# Substitutions in a Two-Helix Minibinder Against a SnoaL-like Domain

The surface covered by the binder combines a greasy, aromatic patch on the target's β-strands with a neighboring helix and loops that carry charge of both signs. The target is a SnoaL-like domain-containing protein from Mycobacteriaceae, and the binder is a 66-residue minibinder. All structures and outcomes reported here came from computation, not from laboratory measurement.

Target sequence: MRPVGSSLHCFPPRPAPRAALPQYFFLSGWPTVRSVESPDPAGTGVVERYLQCLAAHDWDGLAGTIADDGLTREGPFRDVIEGKAEYLDYLRRVLTELPGHRLEVQRVSHVDAGRCYVELTEAFDIDGATRRWPECILFERGGDGLISHISVFFKQGR

Starting binder sequence: MLSPSQMEMILLHIMFTMRLAFIDIKEEILASGGDPKELEEVEEMQKEMFRIINQMMDELEKEEEQ

Co-folded model of the target and the binder:
Amino acid sequence: MRPVGSSLHCFPPRPAPRAALPQYFFLSGWPTVRSVESPDPAGTGVVERYLQCLAAHDWDGLAGTIADDGLTREGPFRDVIEGKAEYLDYLRRVLTELPGHRLEVQRVSHVDAGRCYVELTEAFDIDGATRRWPECILFERGGDGLISHISVFFKQGR
Amino acid sequence: MLSPSQMEMILLHIMFTMRLAFIDIKEEILASGGDPKELEEVEEMQKEMFRIINQMMDELEKEEEQ
């Protein structure tokens, strides 16, 4: 069964940056909000690793952050992907030939042991034009510490 | 009445929906023997569609700057 909606995100606003200038907050070669919390040895860093792997198109590394059973990914157009293999296949197909794809992370907010919200701007180049859109992603982790639910929310103007 | 941000969202949704459709079409051509002429025709159609969508998005961005 083919997903109908796009899981990639939209809107190219150019607001003034709040606190996250990419050069000053880079971790491992991509922009991220500097964490004010110590990493949790039980897997608090799995969302950060997911974002690093996604930005690097490291599909094997990305697979290691996702639960083997029971993944649900809810896209911004009410498009749902069930299953780790289906989601990874979708990402490979959509992102492999997308020039300039990158994530500009503004904030990572760990609400509790199982839930993390990420505010970011996703960008890519199409036909020489850079398109950027701000979004929020909710990550939920199961008892094994791996991501089992992903919800993507677009920021929209009035 | 659609706001400029609603129109941009619709265009972006169309862009990625079309991207997935073109990927599916190319995979079907490859599964059917991979005729290079058919692949080239699909790739040219995809490039032209994205050029048009980008042009529409550029026009929306100009309107928002006013």

On the target, F124, I126, W133 and F154 lined the strand patch, with F77 and L98 on adjoining loops. R93 and E97 lay on the helix, and R131 on a strand. The starting binder met this surface with two helices. Helix 1 placed M9, L12, M15, F16 and L20 against the hydrophobic and aromatic residues, while its D24 and E27 formed salt bridges with R93. Helix 2 placed F50 against I126, and its D58 and E61 formed salt bridges with R131. This design was the first incumbent, against which the first mutant was compared.

## 1. I23F

The first mutant carried a single substitution, I23F, on helix 1. Computed binding went up, and F23 was carried forward. In the incumbent, I23 rested against the target's R93. The larger phenylalanine kept that contact and also reached T96, while the binder's F16 gained contact with F77 and L20 with R93. The salt bridge between the binder's E27 and R93 was lost, so the gain did not depend on it. A likely reason is the broader surface that an aromatic ring offers to the target helix.

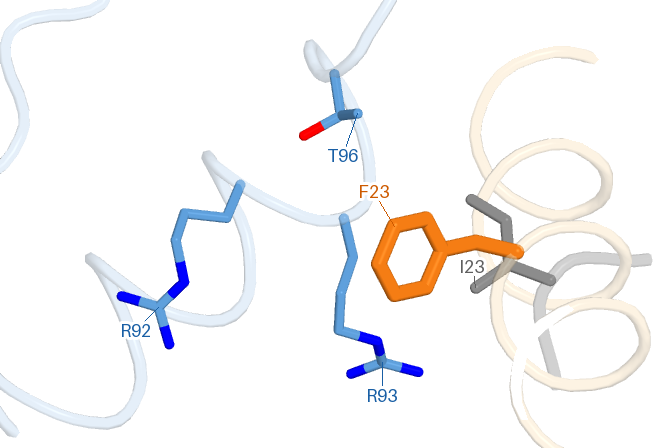
Close-up of I23F, with the old side chain in gray, the new one in orange and the target's R92, R93 and T96 in blue. Throughout, dashed lines are the polar contacts of just the one model drawn; the text follows the consensus of the predictions, so the two can differ.

## 2. H13Y, R19A and F50Y

This mutant combined H13Y and R19A on helix 1 with F50Y on helix 2. It was a better predicted binder than the incumbent, and all three substitutions were kept. Y13 still lay against the target's F77 and added contact with S6. R19 had hydrogen-bonded to the backbone of V94 and T96; A19 gave that up and kept only its contact with L98. Y50 stayed against I126, touched L98 and formed a side-chain hydrogen bond to the backbone of E97. The tyrosine's added polar group probably suited that edge, but the whole binder also shifted, and the three effects cannot be separated.

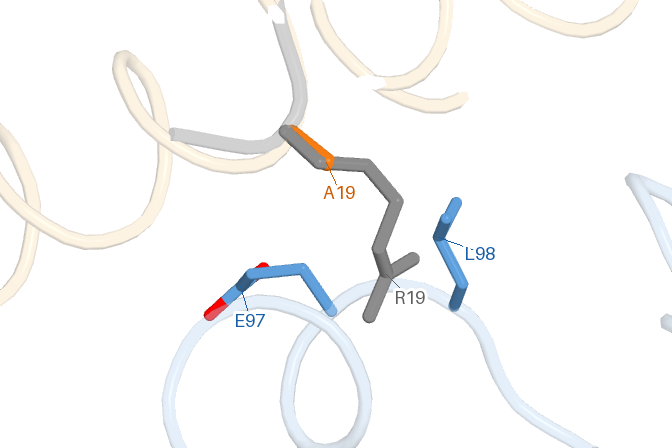
Close-up of R19A, with the old binder laid onto the new pose, near the target's E97 and L98.

## 3. Y13F, E43K and D58H

Here Y13F on helix 1 was joined by E43K and D58H on helix 2. The set was predicted to diminish binding severely, and the incumbent stayed. In the incumbent, Y13 touched the target's S6 and F77, E43 had no lasting contact, and D58 held a salt bridge with R131. The mutant's placement could not be predicted with confidence, so its new contacts cannot be read. Replacing the acidic D58 would remove a favorable charge pairing with R131, which may have contributed, but nothing here isolates it from the other two changes.

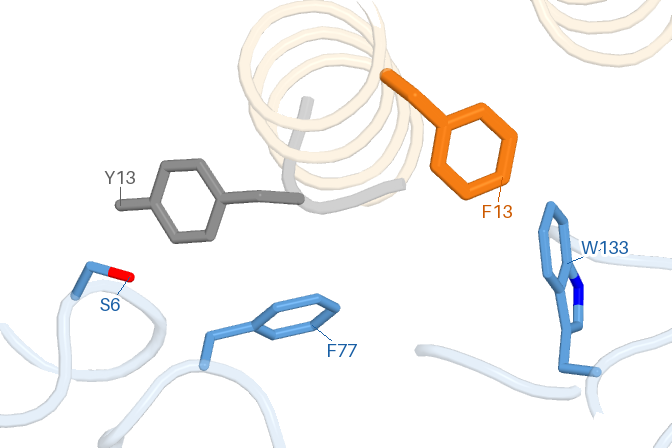
Close-up of Y13F, with the variant laid onto the earlier design's pose, near the target's S6, F77 and W133.

## 4. F16V

The substitution was F16V, in the middle of helix 1. Computed binding was essentially unchanged, and the incumbent was retained. F16 had spanned the target's F77, V94, L98 and F124. The smaller valine kept V94, gained Y90 and lost the other three, and the binder's M9 also let go of F77. The contacts alone would suggest a loss, and they do not explain why the prediction held steady.

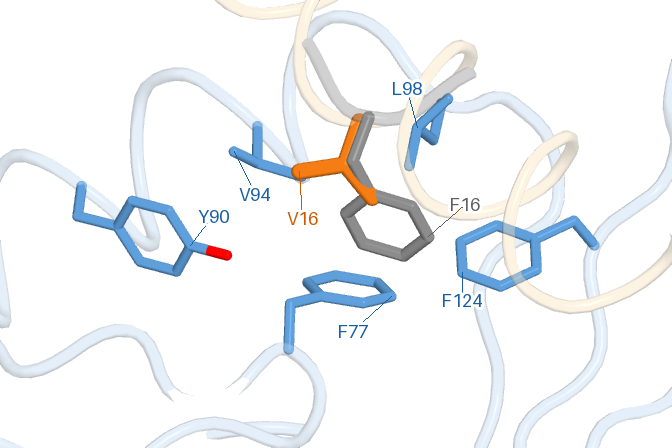
Close-up of F16V, near the target's F77, Y90, V94, L98 and F124.

## 5. E28P

E28P replaced a charged residue toward the end of helix 1. The mutant was computed to be about as favorable as the incumbent, which remained in place. Neither E28 nor P28 had a steady contact with the target, which fits the small effect. Elsewhere, the binder's S5 gained a hydrogen bond to Q156, while Y50 lost contact with L98 and N54 with I126. These changes may have roughly offset one another.

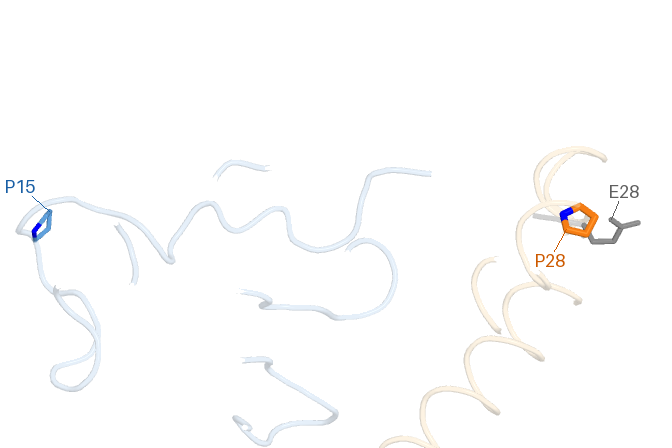
Close-up of E28P, near the target's P15.

## 6. Q46K

The single substitution Q46K fell on helix 2, close to the target's helix. It was predicted to boost binding, and K46 became part of the incumbent. Q46 had made a hydrogen bond to E97. The lysine replaced it with a salt bridge to E97 and lay along that residue as well. The binder's K26 also came against E97, and S5 gained a hydrogen bond to Q156, though N54 lost one to the backbone of I126. Opposite charges offer a plausible reason for the gain. One blemish was that the binder's E43 now sat near E97, with the same negative charge.

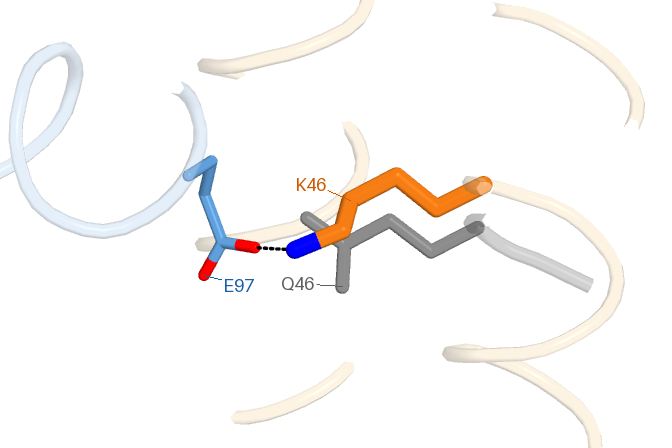
Close-up of Q46K, near the target's E97.

## 7. P4I, Y13M and D24E

Three helix 1 substitutions came together: P4I, Y13M and D24E. The mutant was a poorer predicted binder, and the incumbent stood. P4 had only grazed the target's R158, and I4 made no steady contact. M13 remained against F77, and E24 preserved the salt bridge that D24 had made with R93. Away from these sites, N54 lost its contact with I126, while M15 gained F124 and A19 gained V94. With the main contacts largely kept, the interface does not clearly account for the drop. Exchanging an aromatic for a flexible side chain beside F77 is one possible cause.

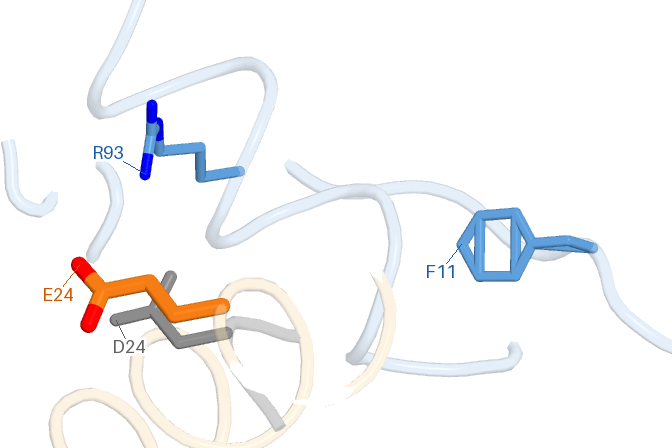
Close-up of D24E, near the target's F11 and R93.

## 8. M57S, E61L and E64D

This mutant changed three helix 2 positions, through M57S, E61L and E64D. Computed binding went down, so none was adopted. M57 had rested against the target's R131 and W133; S57 exchanged this for a hydrogen bond to R131 and lost W133. L61 could not form the salt bridge that E61 had made with R131, and only skimmed it. At position 64, a hydrogen bond from the binder's backbone to R158 disappeared, as did the one from S5 to Q156. Lost hydrophobic surface and lost charge pairing are both reasonable explanations, but the combination does not rank them.

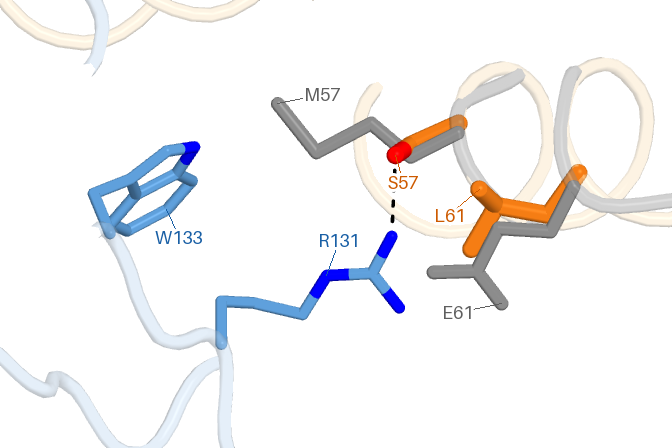
Close-up of M57S and E61L, near the target's R131 and W133.

## 9. E27V

E27V was a lone substitution on helix 1. It was expected to hurt binding badly, and the incumbent was unchanged. E27 had no steady contact with the target in the incumbent, and the mutant could not be placed with confidence. The contacts therefore offer no explanation. What changed chemically was the loss of a negative charge in favor of a hydrophobic side chain, and position 27 evidently mattered to the prediction despite its lack of a clear partner.

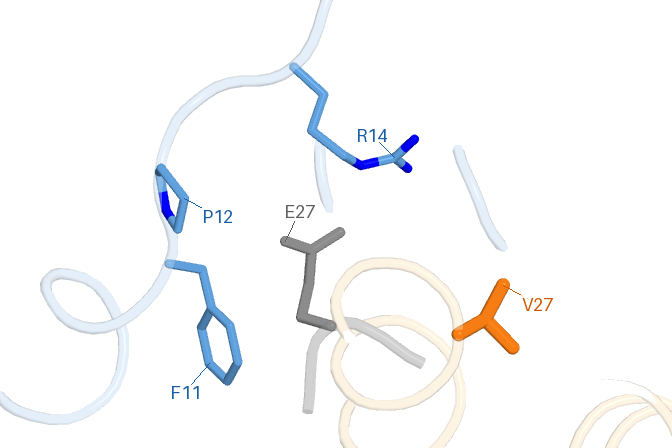
Close-up of E27V, with the variant laid onto the earlier design's pose, near the target's F11, P12 and R14.

## 10. E8V, F22Y and E61D

E8V and F22Y on helix 1 were combined with E61D on helix 2. This mutant was computed to be far less favorable than the incumbent, which was kept. E8 had lain against the target's W133, F22 had made slight contact with E97, and E61 had paired with R131. No reliable placement emerged for the mutant, so the fate of these contacts is unknown. Aspartate keeps the negative charge of E61 on a shorter side chain, but the large drop cannot be assigned to any one of the three.

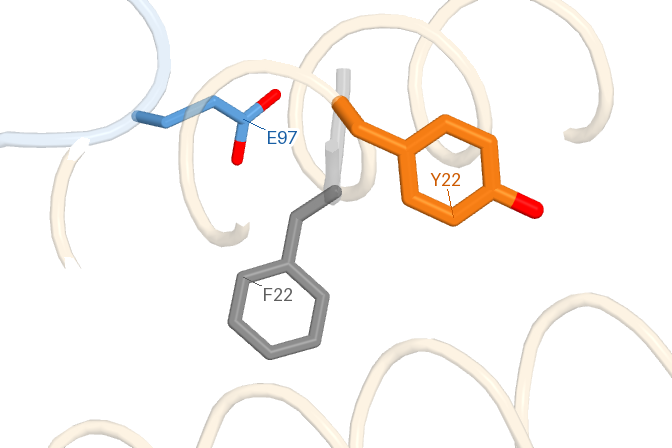
Close-up of F22Y, with the variant laid onto the earlier design's pose, near the target's E97.

## 11. M57F

M57F was tested alone on helix 2. Predicted binding held level, and the incumbent kept its methionine. Both M57 and F57 lay against the target's R131 and W133. Each side chain is large and hydrophobic, which probably explains why one could stand in for the other at this spot.

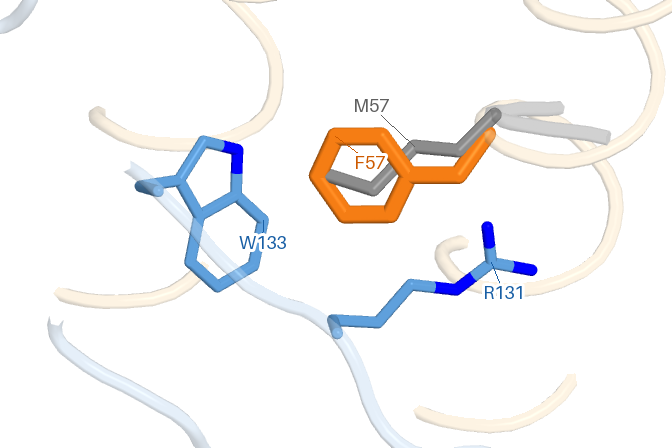
Close-up of M57F, near the target's R131 and W133.

## 12. L20M, N54S and M57F

L20M on helix 1 was combined with N54S and M57F on helix 2. The mutant was a better predicted binder, and all three substitutions entered the incumbent. M20 kept the contacts of L20 with the target's Y90, R93 and V94. S54 retained both hydrogen bonds to R131, one from its backbone and one from its side chain, but moved from I126 to D127. F57 again covered R131 and W133, and A19 gained V94. Because M57F had made little difference alone, the improvement probably needed L20M, N54S or their combination with it; the contacts do not show which.

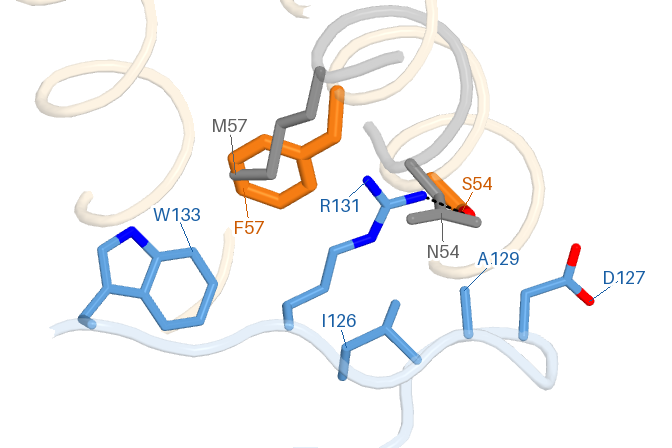
Close-up of N54S and M57F, near the target's I126, D127, A129, R131 and W133.

## 13. F16L, A19L and E64K

F16L and A19L on helix 1 were joined by E64K on helix 2. Computed binding fell, and the incumbent remained. F16 had touched the target's F77, V94, L98 and F124, whereas L16 only brushed Y90 and V94. The bulkier L19 kept L98, exchanged V94 for E97 and may have disturbed its surroundings. K64 gained a backbone hydrogen bond to R158, but E8 lost its hydrogen bond to W133. F16V had cost little alone, so the smaller side chain at position 16 is not a sufficient explanation.

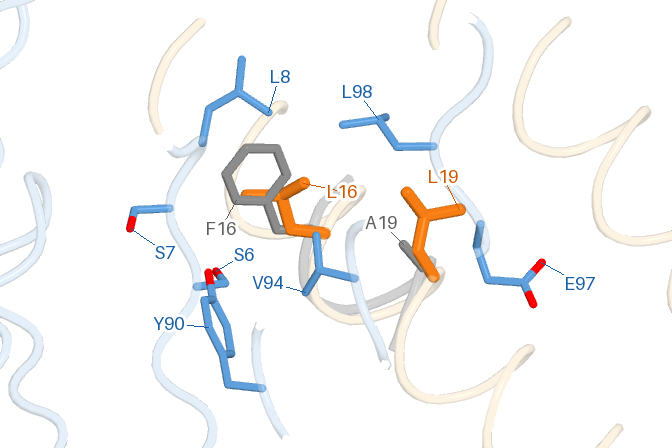
Close-up of F16L and A19L, near the target's S6, S7, L8, Y90, V94, E97 and L98.

## 14. Y13A, F16Y and D24N

All three substitutions, Y13A, F16Y and D24N, lay on helix 1. Together they were predicted to diminish binding, and they were not carried forward. A13 still met the target's F77, though with a much smaller side chain. Y16 held V94, L98 and F124 and gained a hydrogen bond to E122, but lost F77. N24 made a hydrogen bond to R93 in place of D24's salt bridge. Reduced bulk at 13 and the missing charge at 24 may both have counted, without either being isolated.

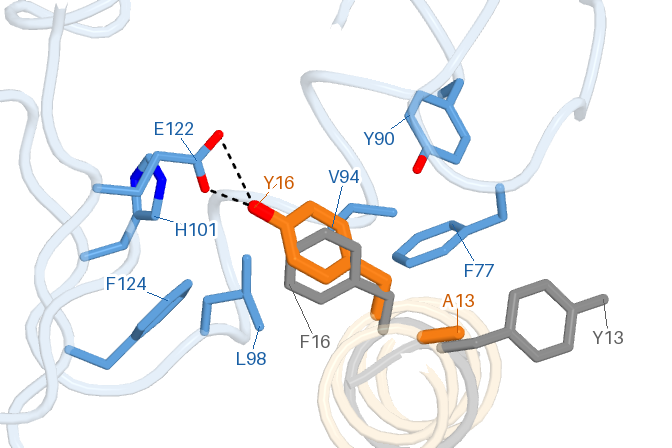
Close-up of F16Y and Y13A, near the target's F77, Y90, V94, L98, H101, E122 and F124.

## 15. K26N

K26N was a single substitution on helix 1. It was expected to hurt binding severely, and the incumbent stayed. K26 had lain along the target's E97 and formed a salt bridge with it; N26 had no steady contact. The binder also shifted, with S5 losing Q156, M15 losing W133 and F16 losing F77. Removing a positive charge opposite E97 is the likeliest trigger, in keeping with the gain from Q46K.

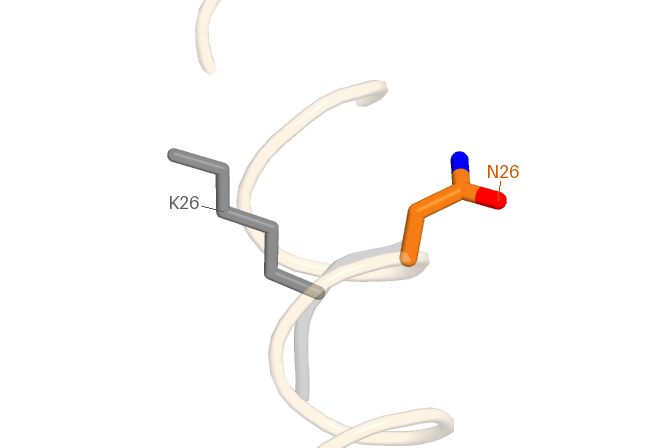
Close-up of K26N, with the old binder laid onto the new pose and no target residue near enough to be drawn.

## 16. A19V, R51Q and E61L

A19V on helix 1 was combined with R51Q and E61L on helix 2. This was a poorer predicted binder, and the incumbent was retained. V19 kept the target's V94 but traded L98 for E97. Q51 stayed beside D127 without the positive charge of R51, and L61 gave up the salt bridge to R131. Y50 also lost L98, and M15 lost L98 and W133. Lost charge pairing may have contributed, but the three changes cannot be told apart.

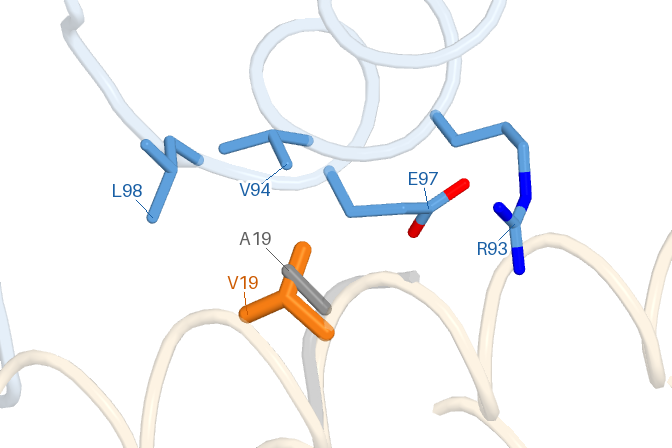
Close-up of A19V, near the target's R93, V94, E97 and L98.

## 17. E61Q

E61Q changed one residue on helix 2. The computed outcome was a near tie, and the incumbent was not replaced. E61 had formed a salt bridge with the target's R131, while the uncharged Q61 made only marginal contact. D58 still paired with R131, which may be why the loss was tolerated.

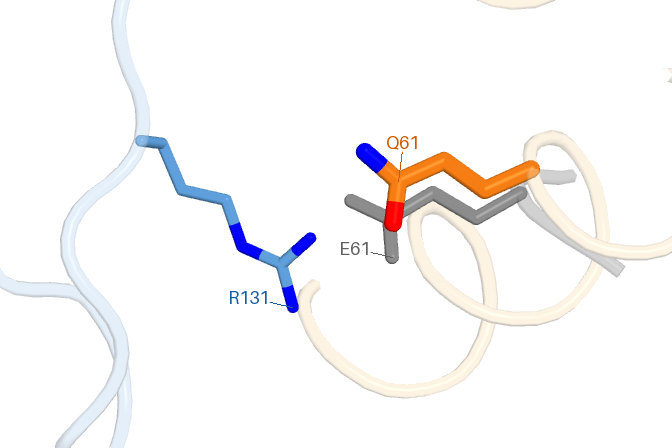
Close-up of E61Q, near the target's R131.

The best design overall was therefore the mutant that introduced L20M, N54S and M57F on top of the earlier gains. It was predicted to bind far better than the starting design, with a confidently modelled interface.

Final binder sequence: MLSPSQMEMILLYIMFTMAMAFFDIKEEILASGGDPKELEEVEEMKKEMYRIISQMFDELEKEEEQ

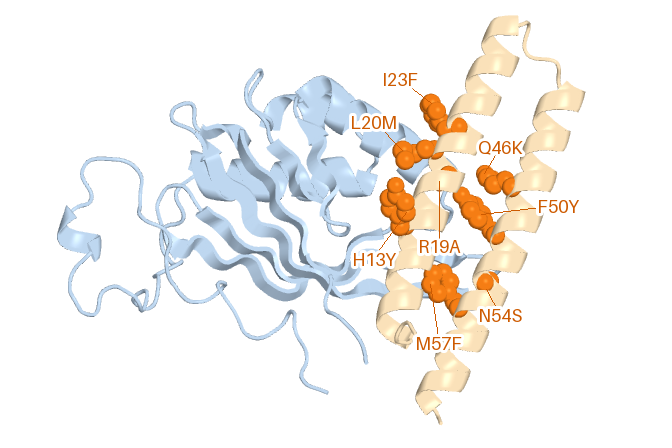
The whole final complex, with the target in pale blue, the binder in pale orange and the side chains that differ from the start as orange spheres.

## What this target wants from a binder

The predictions favored a hydrophobic helix 1 bordered by well-placed charges. M9, L12, M15 and F16 covered the target's aromatic and greasy patch around F77, F124, W133 and F154. Position 16 tolerated valine, while leucine and tyrosine appeared only in poorer combinations. Phenylalanine at 23, against R93 and T96, was a clear single gain.

The firmest charge lesson concerned the target's E97, which favored lysine at positions 26 and 46. Acidic residues suited R93 and R131, through D24 and D58, although their replacements were never tested alone. The extra salt bridge from E61 seemed dispensable.

Several preferences remain tentative because the changes came in groups: tyrosine at 13 and 50, alanine at 19, methionine at 20 and serine at 54. Position 57 accepted either methionine or phenylalanine, and serine there appeared only in a poorer set.

The predictions advise against removing the lysine that faces E97, and against treating a residue without visible contacts as free to change. E28P was harmless, but its neighbor E27V was among the most damaging substitutions.